The starting design is a 91-residue minibinder, modeled with its second and third helices lying against a largely helical patch of a Dabb family protein from Thermus.

Target sequence: MVEHLILFNAEASPEEVRGMVRKAQEVLLKIPGVCGLRYGEALSKGARYRYWLSILFEGPEVVPFYRDHPLHVEFADTVFRPMAQDRITTDYLVLTEVLCGK

Starting binder: GFDAKDVIKRLKKQVKKYEELAKTADPEQKKVYNELISAIKRRIRFIKKAKSEEEAKETLKDLEISYNLYKKLYPSVKSEEMDELFKEAFQ

The predicted pose of the binder on its target:
């Protein structure tokens, strides 16, 4: 599993960011090999990045396929990047995952 | 070695072949051909803008990975010309 992790600030209200995330959920999960989405907001006002968005891929071969996919390109160019110019994006191979209640 | 102009020429030729296939494909297959065409065109732009042979090869390798996934999901996209292009570029 690969985590496509984006840490970002936005030129929009938190409510507008949450609206963007709902659209991401509707659009990006249709891409073959995309298997999850996570979103969070910083608890601290002093955090370098206010938001994080994670798109989970079934494997590393999905990374270039996703990046070039028209659904991703259109969403990224017209919806996400305009409001999230201050961002860092990294793809991580997920080697360990332990969830709450374990 | 790696010849960026030859790679671009061969990719453009393959785009035309997929465009022709898309004209007579059913709606679902047409969508797949158009997705792959878009990916190839995007990678051609990246090859043209590459600042080194290494950068151009890296973006071509990404296209190979994506094409192999397309073949796995949609076997009808298999192209001998694409298979040969990647084989020659990375040997």
């Amino acid at each position: 599993m690969v985590e496509h992790l984006i840490l970002f600030n936005a030129e929009a209200s938190p409510e507008e960011v949450r609206g963007m995330v709902r659209k991401a959920q509707e659009v990006l999960l249709k891409i073959p090999g995309v298997c999850g989405l996570r979103y969070g907001e910083a608890l601290s006002k002093g955090a370098r990045y206010r938001y994080w968005l994670s798109i989970l891929f079934e494997g590393p071969e999905v990374v270039p396929f996703y990046r070039d996919h028209p659904l991703h390109v259109e969403f990224a160019d017209t919806v996400f990047r305009p409001m999230a110019q201050d961002r860092i994006t990294t793809d991580y191979l997920v080697l360990t995952e332990v969830l709450c209640g374990k | 070695g790696f010849d960026a102009k030859d790679v671009i020429k061969r990719l453009k030729k393959q785009v035309k072949k997929y465009e022709e296939l898309a004209k007579t494909a059913d709606p679902e297959q047409k969508k797949v051909y158009n997705e792959l065409i878009s990916a190839i065109k995007r990678r051609i732009r990246f090859i043209k803008k590459a600042k080194s042979e290494e950068e151009a090869k890296e973006t071509l390798k990404d296209l190979e990975i994506s094409y192999n996934l397309y073949k796995k999901l949609y076997p009808s996209v298999k192209s001998e010309e694409m298979d040969e292009l990647f084989k020659e570029a990375f040997q």

The binder's helix 2 makes the more polar contacts. Its Glu35 hydrogen-bonds to target His69, while its Ala39, Arg42 and Arg43 gather around target Asp68. On helix 3, Asp62 pairs with target Arg67, Ile65 rests against target Glu61 and Pro64, and the binder's Ser66, Leu69, Tyr70 and Leu73 surround target Phe65.

Every structure and outcome here is computed, and none comes from an experiment. Each variant makes swaps in the best binder so far, called the baseline, and is judged against it.

The first variant has alanine in place of both Arg43 and Ser66, and the predicted effect on binding is very unfavorable. Arg43 forms a salt bridge with target Asp68, and binder Ser66 touches target Phe65. Losing the charge pair is a plausible cause, but the variant cannot be placed reliably on the target, and the swaps cannot be judged separately.

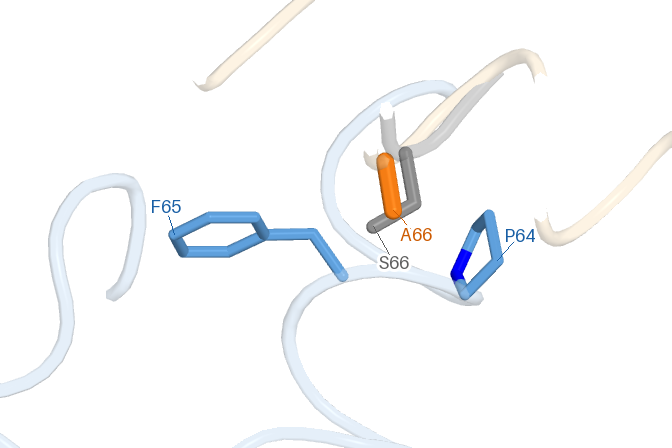
Alanine in place of Ser66, overlaid on the baseline pose near target Pro64 and Phe65, with the old side chain gray, the new one orange and target residues blue. Throughout, dashed lines are the polar contacts of just the one model drawn; only those that persist from model to model count as bonds in the text.

Leucine in place of Asp62, with valine in place of Leu69, would on this prediction make binding much weaker. No dependable arrangement emerges. Leucine cannot keep the salt bridge to target Arg67, and the shorter valine may fall short of target Val62 and Phe65.

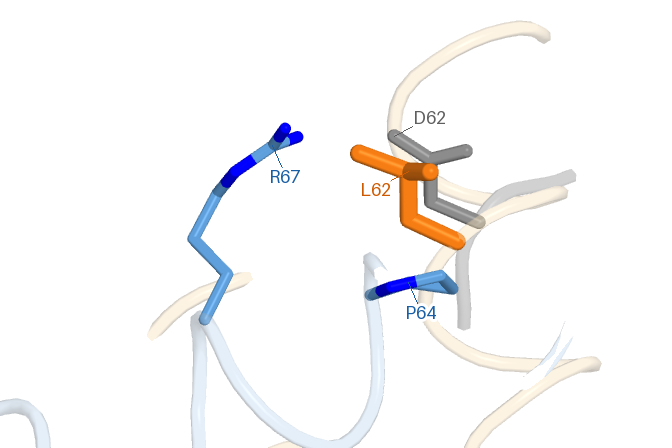
Leucine in place of Asp62, overlaid on the baseline pose beside target Pro64 and Arg67.

Arginine in place of Ile65 and isoleucine in place of Leu69 are predicted to render the binder far less potent at binding. Its position becomes uncertain. One swap puts a long, charged side chain where a hydrophobic one meets target Pro64, and the other moves a branch toward the backbone, so either could disturb the fit.

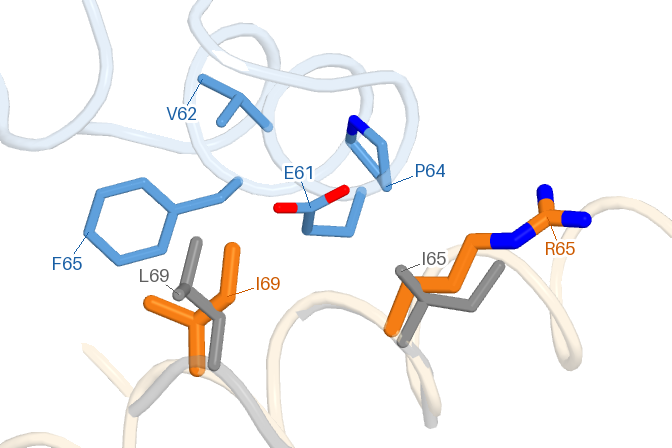
Arginine in place of Ile65 and isoleucine in place of Leu69, with target Glu61, Val62, Pro64 and Phe65.

With phenylalanine in place of Leu69, the modeled complex seems more tightly bound. The ring keeps leucine's contacts with target Val62 and Phe65 and also reaches target Pro32 and Glu61. A broad aromatic side chain probably covers this mostly nonpolar surface more completely. This variant becomes the baseline.

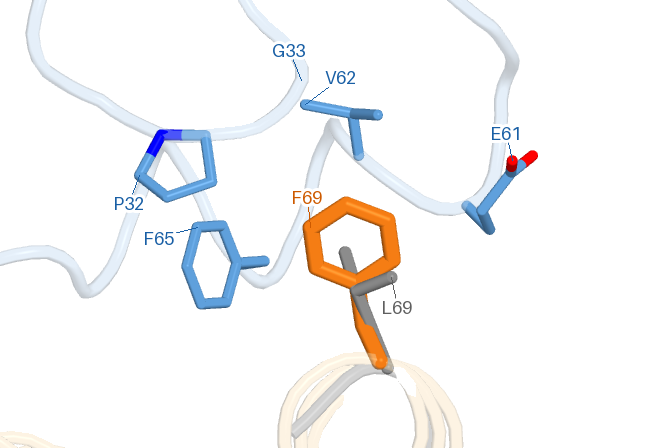
Phenylalanine in place of Leu69, among target Pro32, Gly33, Glu61, Val62 and Phe65.

What is modeled next is alanine in place of both Ser38 and Lys78, and it appears to leave binding about the same. Neither original residue holds a consistent contact, and the new Ala38 only grazes target Pro70. The swaps are not kept.

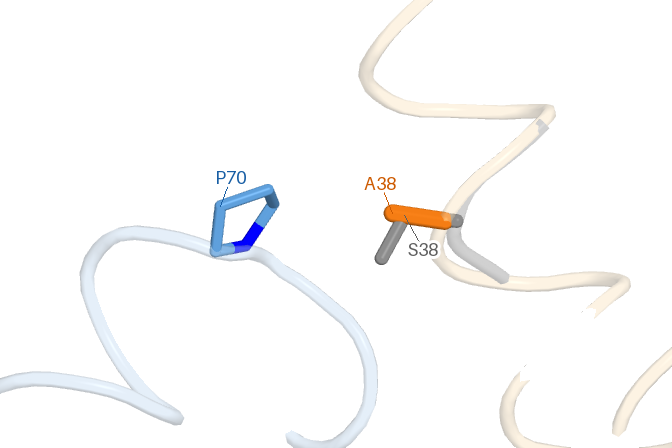
Alanine in place of Ser38, near target Pro70.

Valine in place of Leu73 is computed to be strongly unfavorable. Leucine spans target Pro32 and Phe65, whereas valine, one carbon shorter, retains only the proline. The lost contact with the aromatic ring is the likely cost.

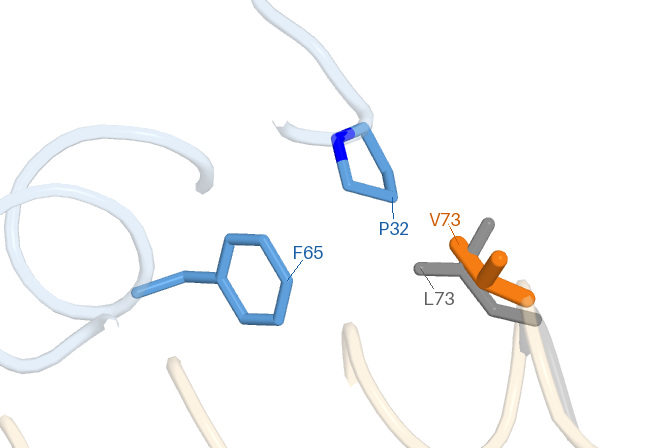
Valine in place of Leu73, with target Pro32 and Phe65.

On this prediction, threonine in place of Ile65 plus glycine in place of Phe69 would make binding far weaker. The binder finds no convincing placement. Glycine removes the ring entirely and threonine is smaller and more polar than isoleucine, so helix 3 presumably loses much of its hydrophobic grip.

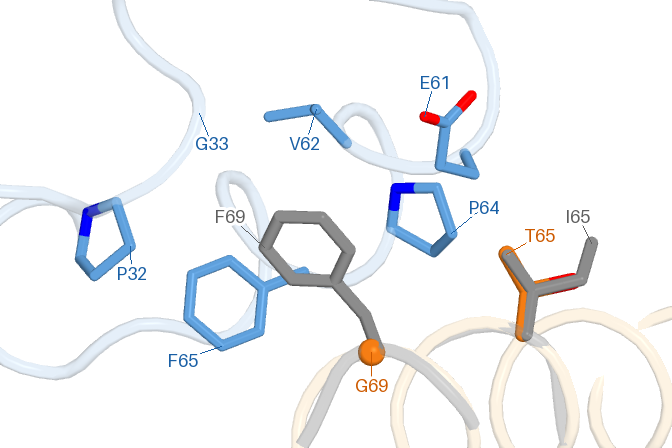
Threonine in place of Ile65 and glycine in place of Phe69, overlaid on the baseline pose near target Pro32, Glu61, Val62, Pro64 and Phe65.

Asparagine in place of Arg43 and threonine in place of Phe69 may, as modeled, leave the binder much less potent at binding than the baseline. Asparagine offers target Asp68 a hydrogen bond instead of a salt bridge, and threonine reaches only target Phe65. The binder's Ala39 and Ser66 also lose their contacts, suggesting that both helices sit more loosely.

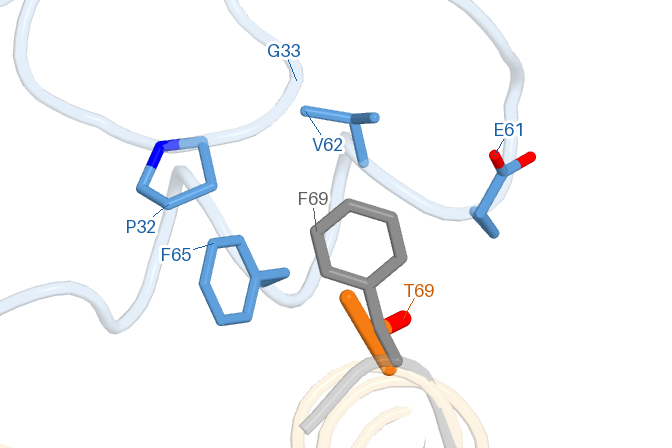
Threonine in place of Phe69, with target Pro32, Glu61, Val62 and Phe65.

With leucine in place of Arg43 and threonine again in place of Phe69, the predicted complex seems far more loosely bound. This time the new contacts cannot be trusted. Leucine has no polar group to offer target Asp68, though the missing ring could matter as much or more.

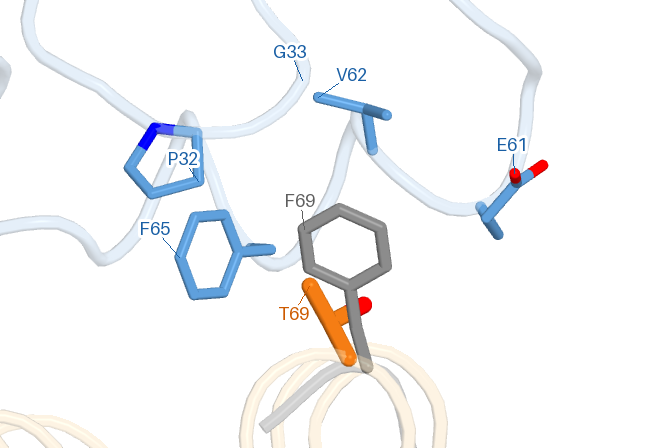
Threonine in place of Phe69, overlaid on the baseline pose near target Pro32, Glu61, Val62 and Phe65.

The next model has lysine in place of Thr24 and isoleucine in place of Tyr67, and the pair appears to enhance binding. Position 24 is on helix 1 and position 67 on helix 3, and neither steadily touches the target before or after. The contacts do not explain the gain. Both swaps enter the baseline.

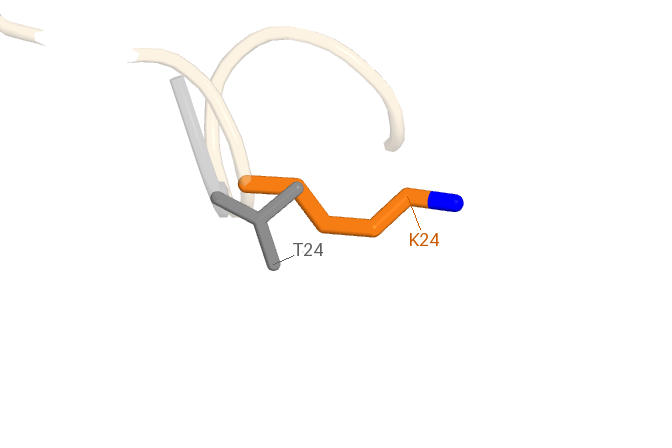
Lysine in place of Thr24, with no target residue near enough to draw.

Serine in place of Asp62, with phenylalanine in place of Tyr70, is predicted to be very unfavorable. In this baseline, Asp62 leans against target Pro64, and binder Tyr70 against target Phe65. The variant has no well-defined docking, and the lost charge, the lost tyrosine hydroxyl or both could be responsible.

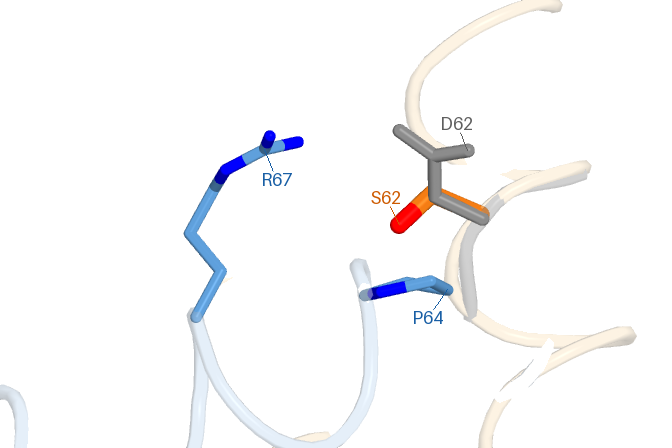
Serine in place of Asp62, overlaid on the baseline pose beside target Pro64 and Arg67.

Isoleucine in place of Leu36 and glycine in place of Ser66 would, on this prediction, make binding stronger. Position 36, on helix 2, makes no lasting target contact either way. Ser66 sits against target Phe65, while glycine merely brushes that ring and target Pro64. Glycine usually destabilizes a helix, but here it may ease crowding, or the isoleucine may adjust the binder's own packing. Neither can take sole credit, and both are carried forward.

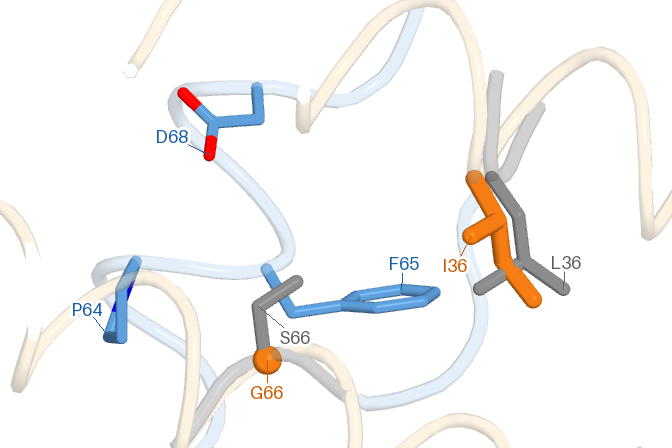
Glycine in place of Ser66 and isoleucine in place of Leu36, with target Pro64, Phe65 and Asp68.

Threonine in place of Arg42 and histidine in place of Arg43 are expected to render the binder far less potent at binding. Both arginines form salt bridges with target Asp68, and Arg42 also lies against target Val73. The variant's placement is unresolved, but shorter, largely uncharged side chains would probably leave that aspartate without a partner.

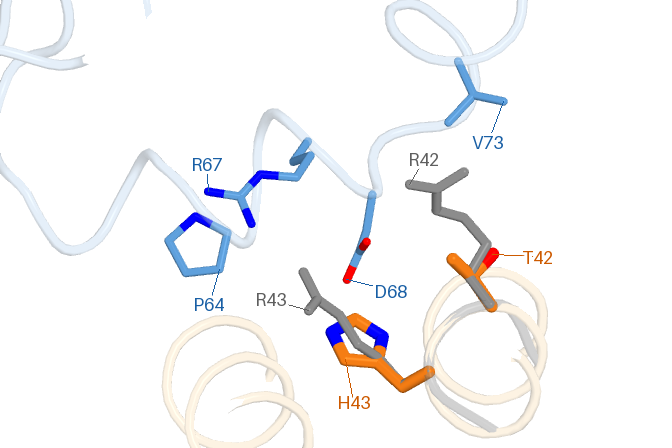
Threonine in place of Arg42 and histidine in place of Arg43, overlaid on the baseline pose near target Pro64, Arg67, Asp68 and Val73.

With lysine in place of Asp62 and valine in place of Ile65, the computed complex seems much more loosely bound. There is no reliable geometry to inspect. Lysine could turn attraction to target Arg67 into repulsion, while valine offers less surface to target Glu61 and Pro64.

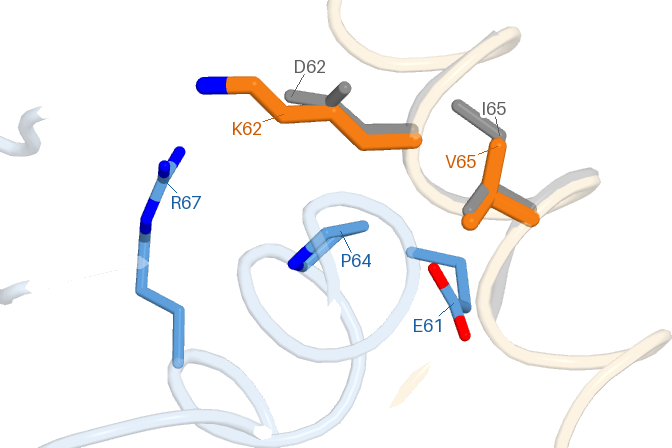
Lysine in place of Asp62 and valine in place of Ile65, overlaid on the baseline pose near target Glu61, Pro64 and Arg67.

What is modeled here is phenylalanine in place of Leu73, and it appears to impair binding severely. Like valine, it keeps target Pro32 but loses target Phe65. Since a smaller and a larger side chain give up the same contact, this position seems to depend on shape as well as hydrophobicity.

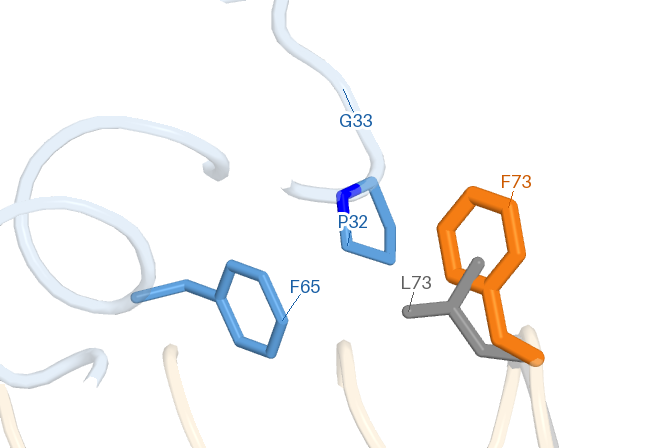
Phenylalanine in place of Leu73, with target Pro32, Gly33 and Phe65.

For asparagine in place of Arg43 and tyrosine in place of Ile65, the prediction is highly unfavorable. How this variant would sit is unclear. It gives up a positive charge beside target Asp68, and the bulky tyrosine may fit poorly against target Glu61 and Pro64.

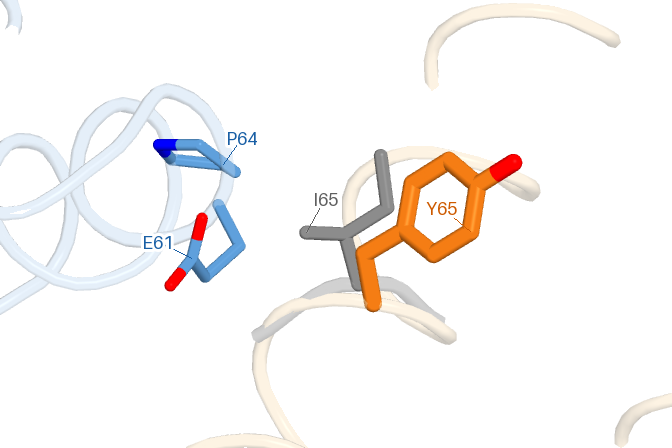
Tyrosine in place of Ile65, overlaid on the baseline pose beside target Glu61 and Pro64.

On this prediction, leucine in place of Glu35 would make binding much weaker. Leucine still touches target His69 and Pro70, but it cannot hydrogen-bond to the histidine. Because the packing survives this single swap, the polar interaction is probably what makes glutamate valuable.

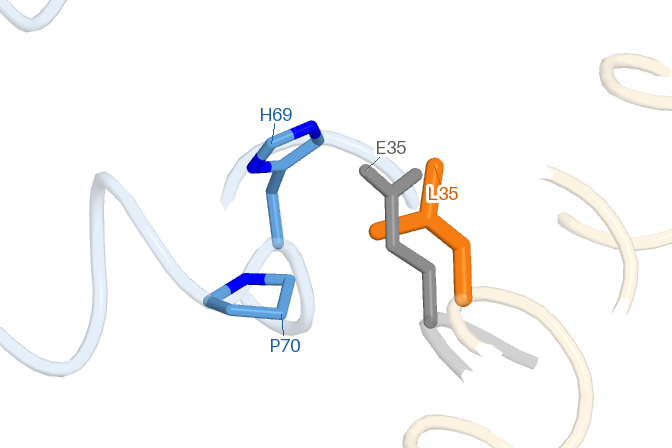
Leucine in place of Glu35, with target His69 and Pro70.

Leucine in place of Phe69 may render the modeled binder less potent at binding than the baseline. This return to the starting residue keeps target Val62 and Phe65 but gives up target Pro32 and Glu61. It mirrors the earlier gain, supporting the idea that the ring's wider reach matters.

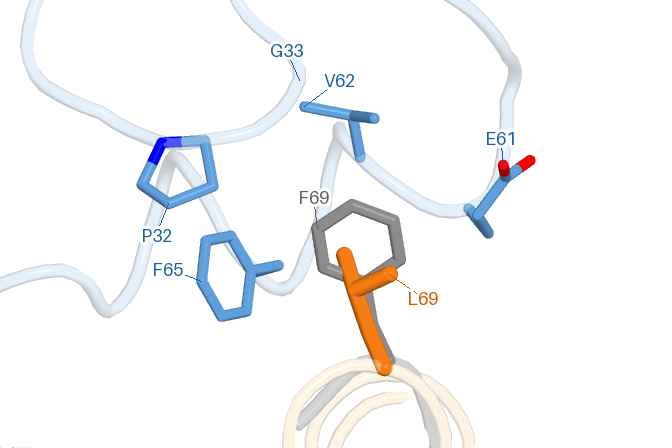
Leucine in place of Phe69, with target Pro32, Glu61, Val62 and Phe65.

With asparagine in place of Ser79, the predicted complex seems about as tightly bound. Neither side chain at this loop position engages the target consistently, and the baseline stays as it is.

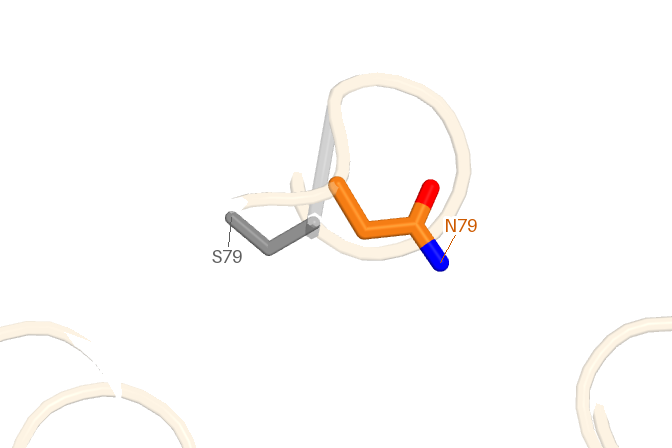
Asparagine in place of Ser79, with no target residue close enough to show.

The best design overall therefore carries Lys24, Ile36, Gly66, Ile67 and Phe69. It is predicted to bind far better than the starting design, and its interface is modeled with confidence.

Final binder: GFDAKDVIKRLKKQVKKYEELAKKADPEQKKVYNEIISAIKRRIRFIKKAKSEEEAKETLKDLEIGINFYKKLYPSVKSEEMDELFKEAFQ

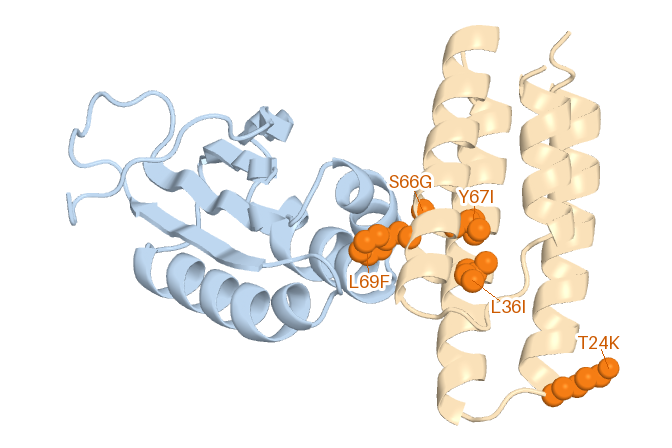
The final complex, with the target pale blue, the binder pale orange and side chains that differ from the start as orange spheres.

The predictions favor a binder that combines fitted hydrophobic packing around target Phe65 with polar partners for target Arg67, Asp68 and His69. Single swaps give the clearest guidance on the binder: phenylalanine at 69 for broad coverage, leucine at 73 to span target Pro32 and Phe65, and a hydrogen-bonding glutamate at 35. Combined swaps suggest, less directly, keeping arginines at 42 and 43, aspartate at 62, isoleucine at 65 and tyrosine at 70, with room for glycine at 66. The predictions argue against shrinking position 69, changing the size of position 73, trading the hydrogen bond at 35 for packing alone, and removing or reversing the charges that face target Arg67 and Asp68.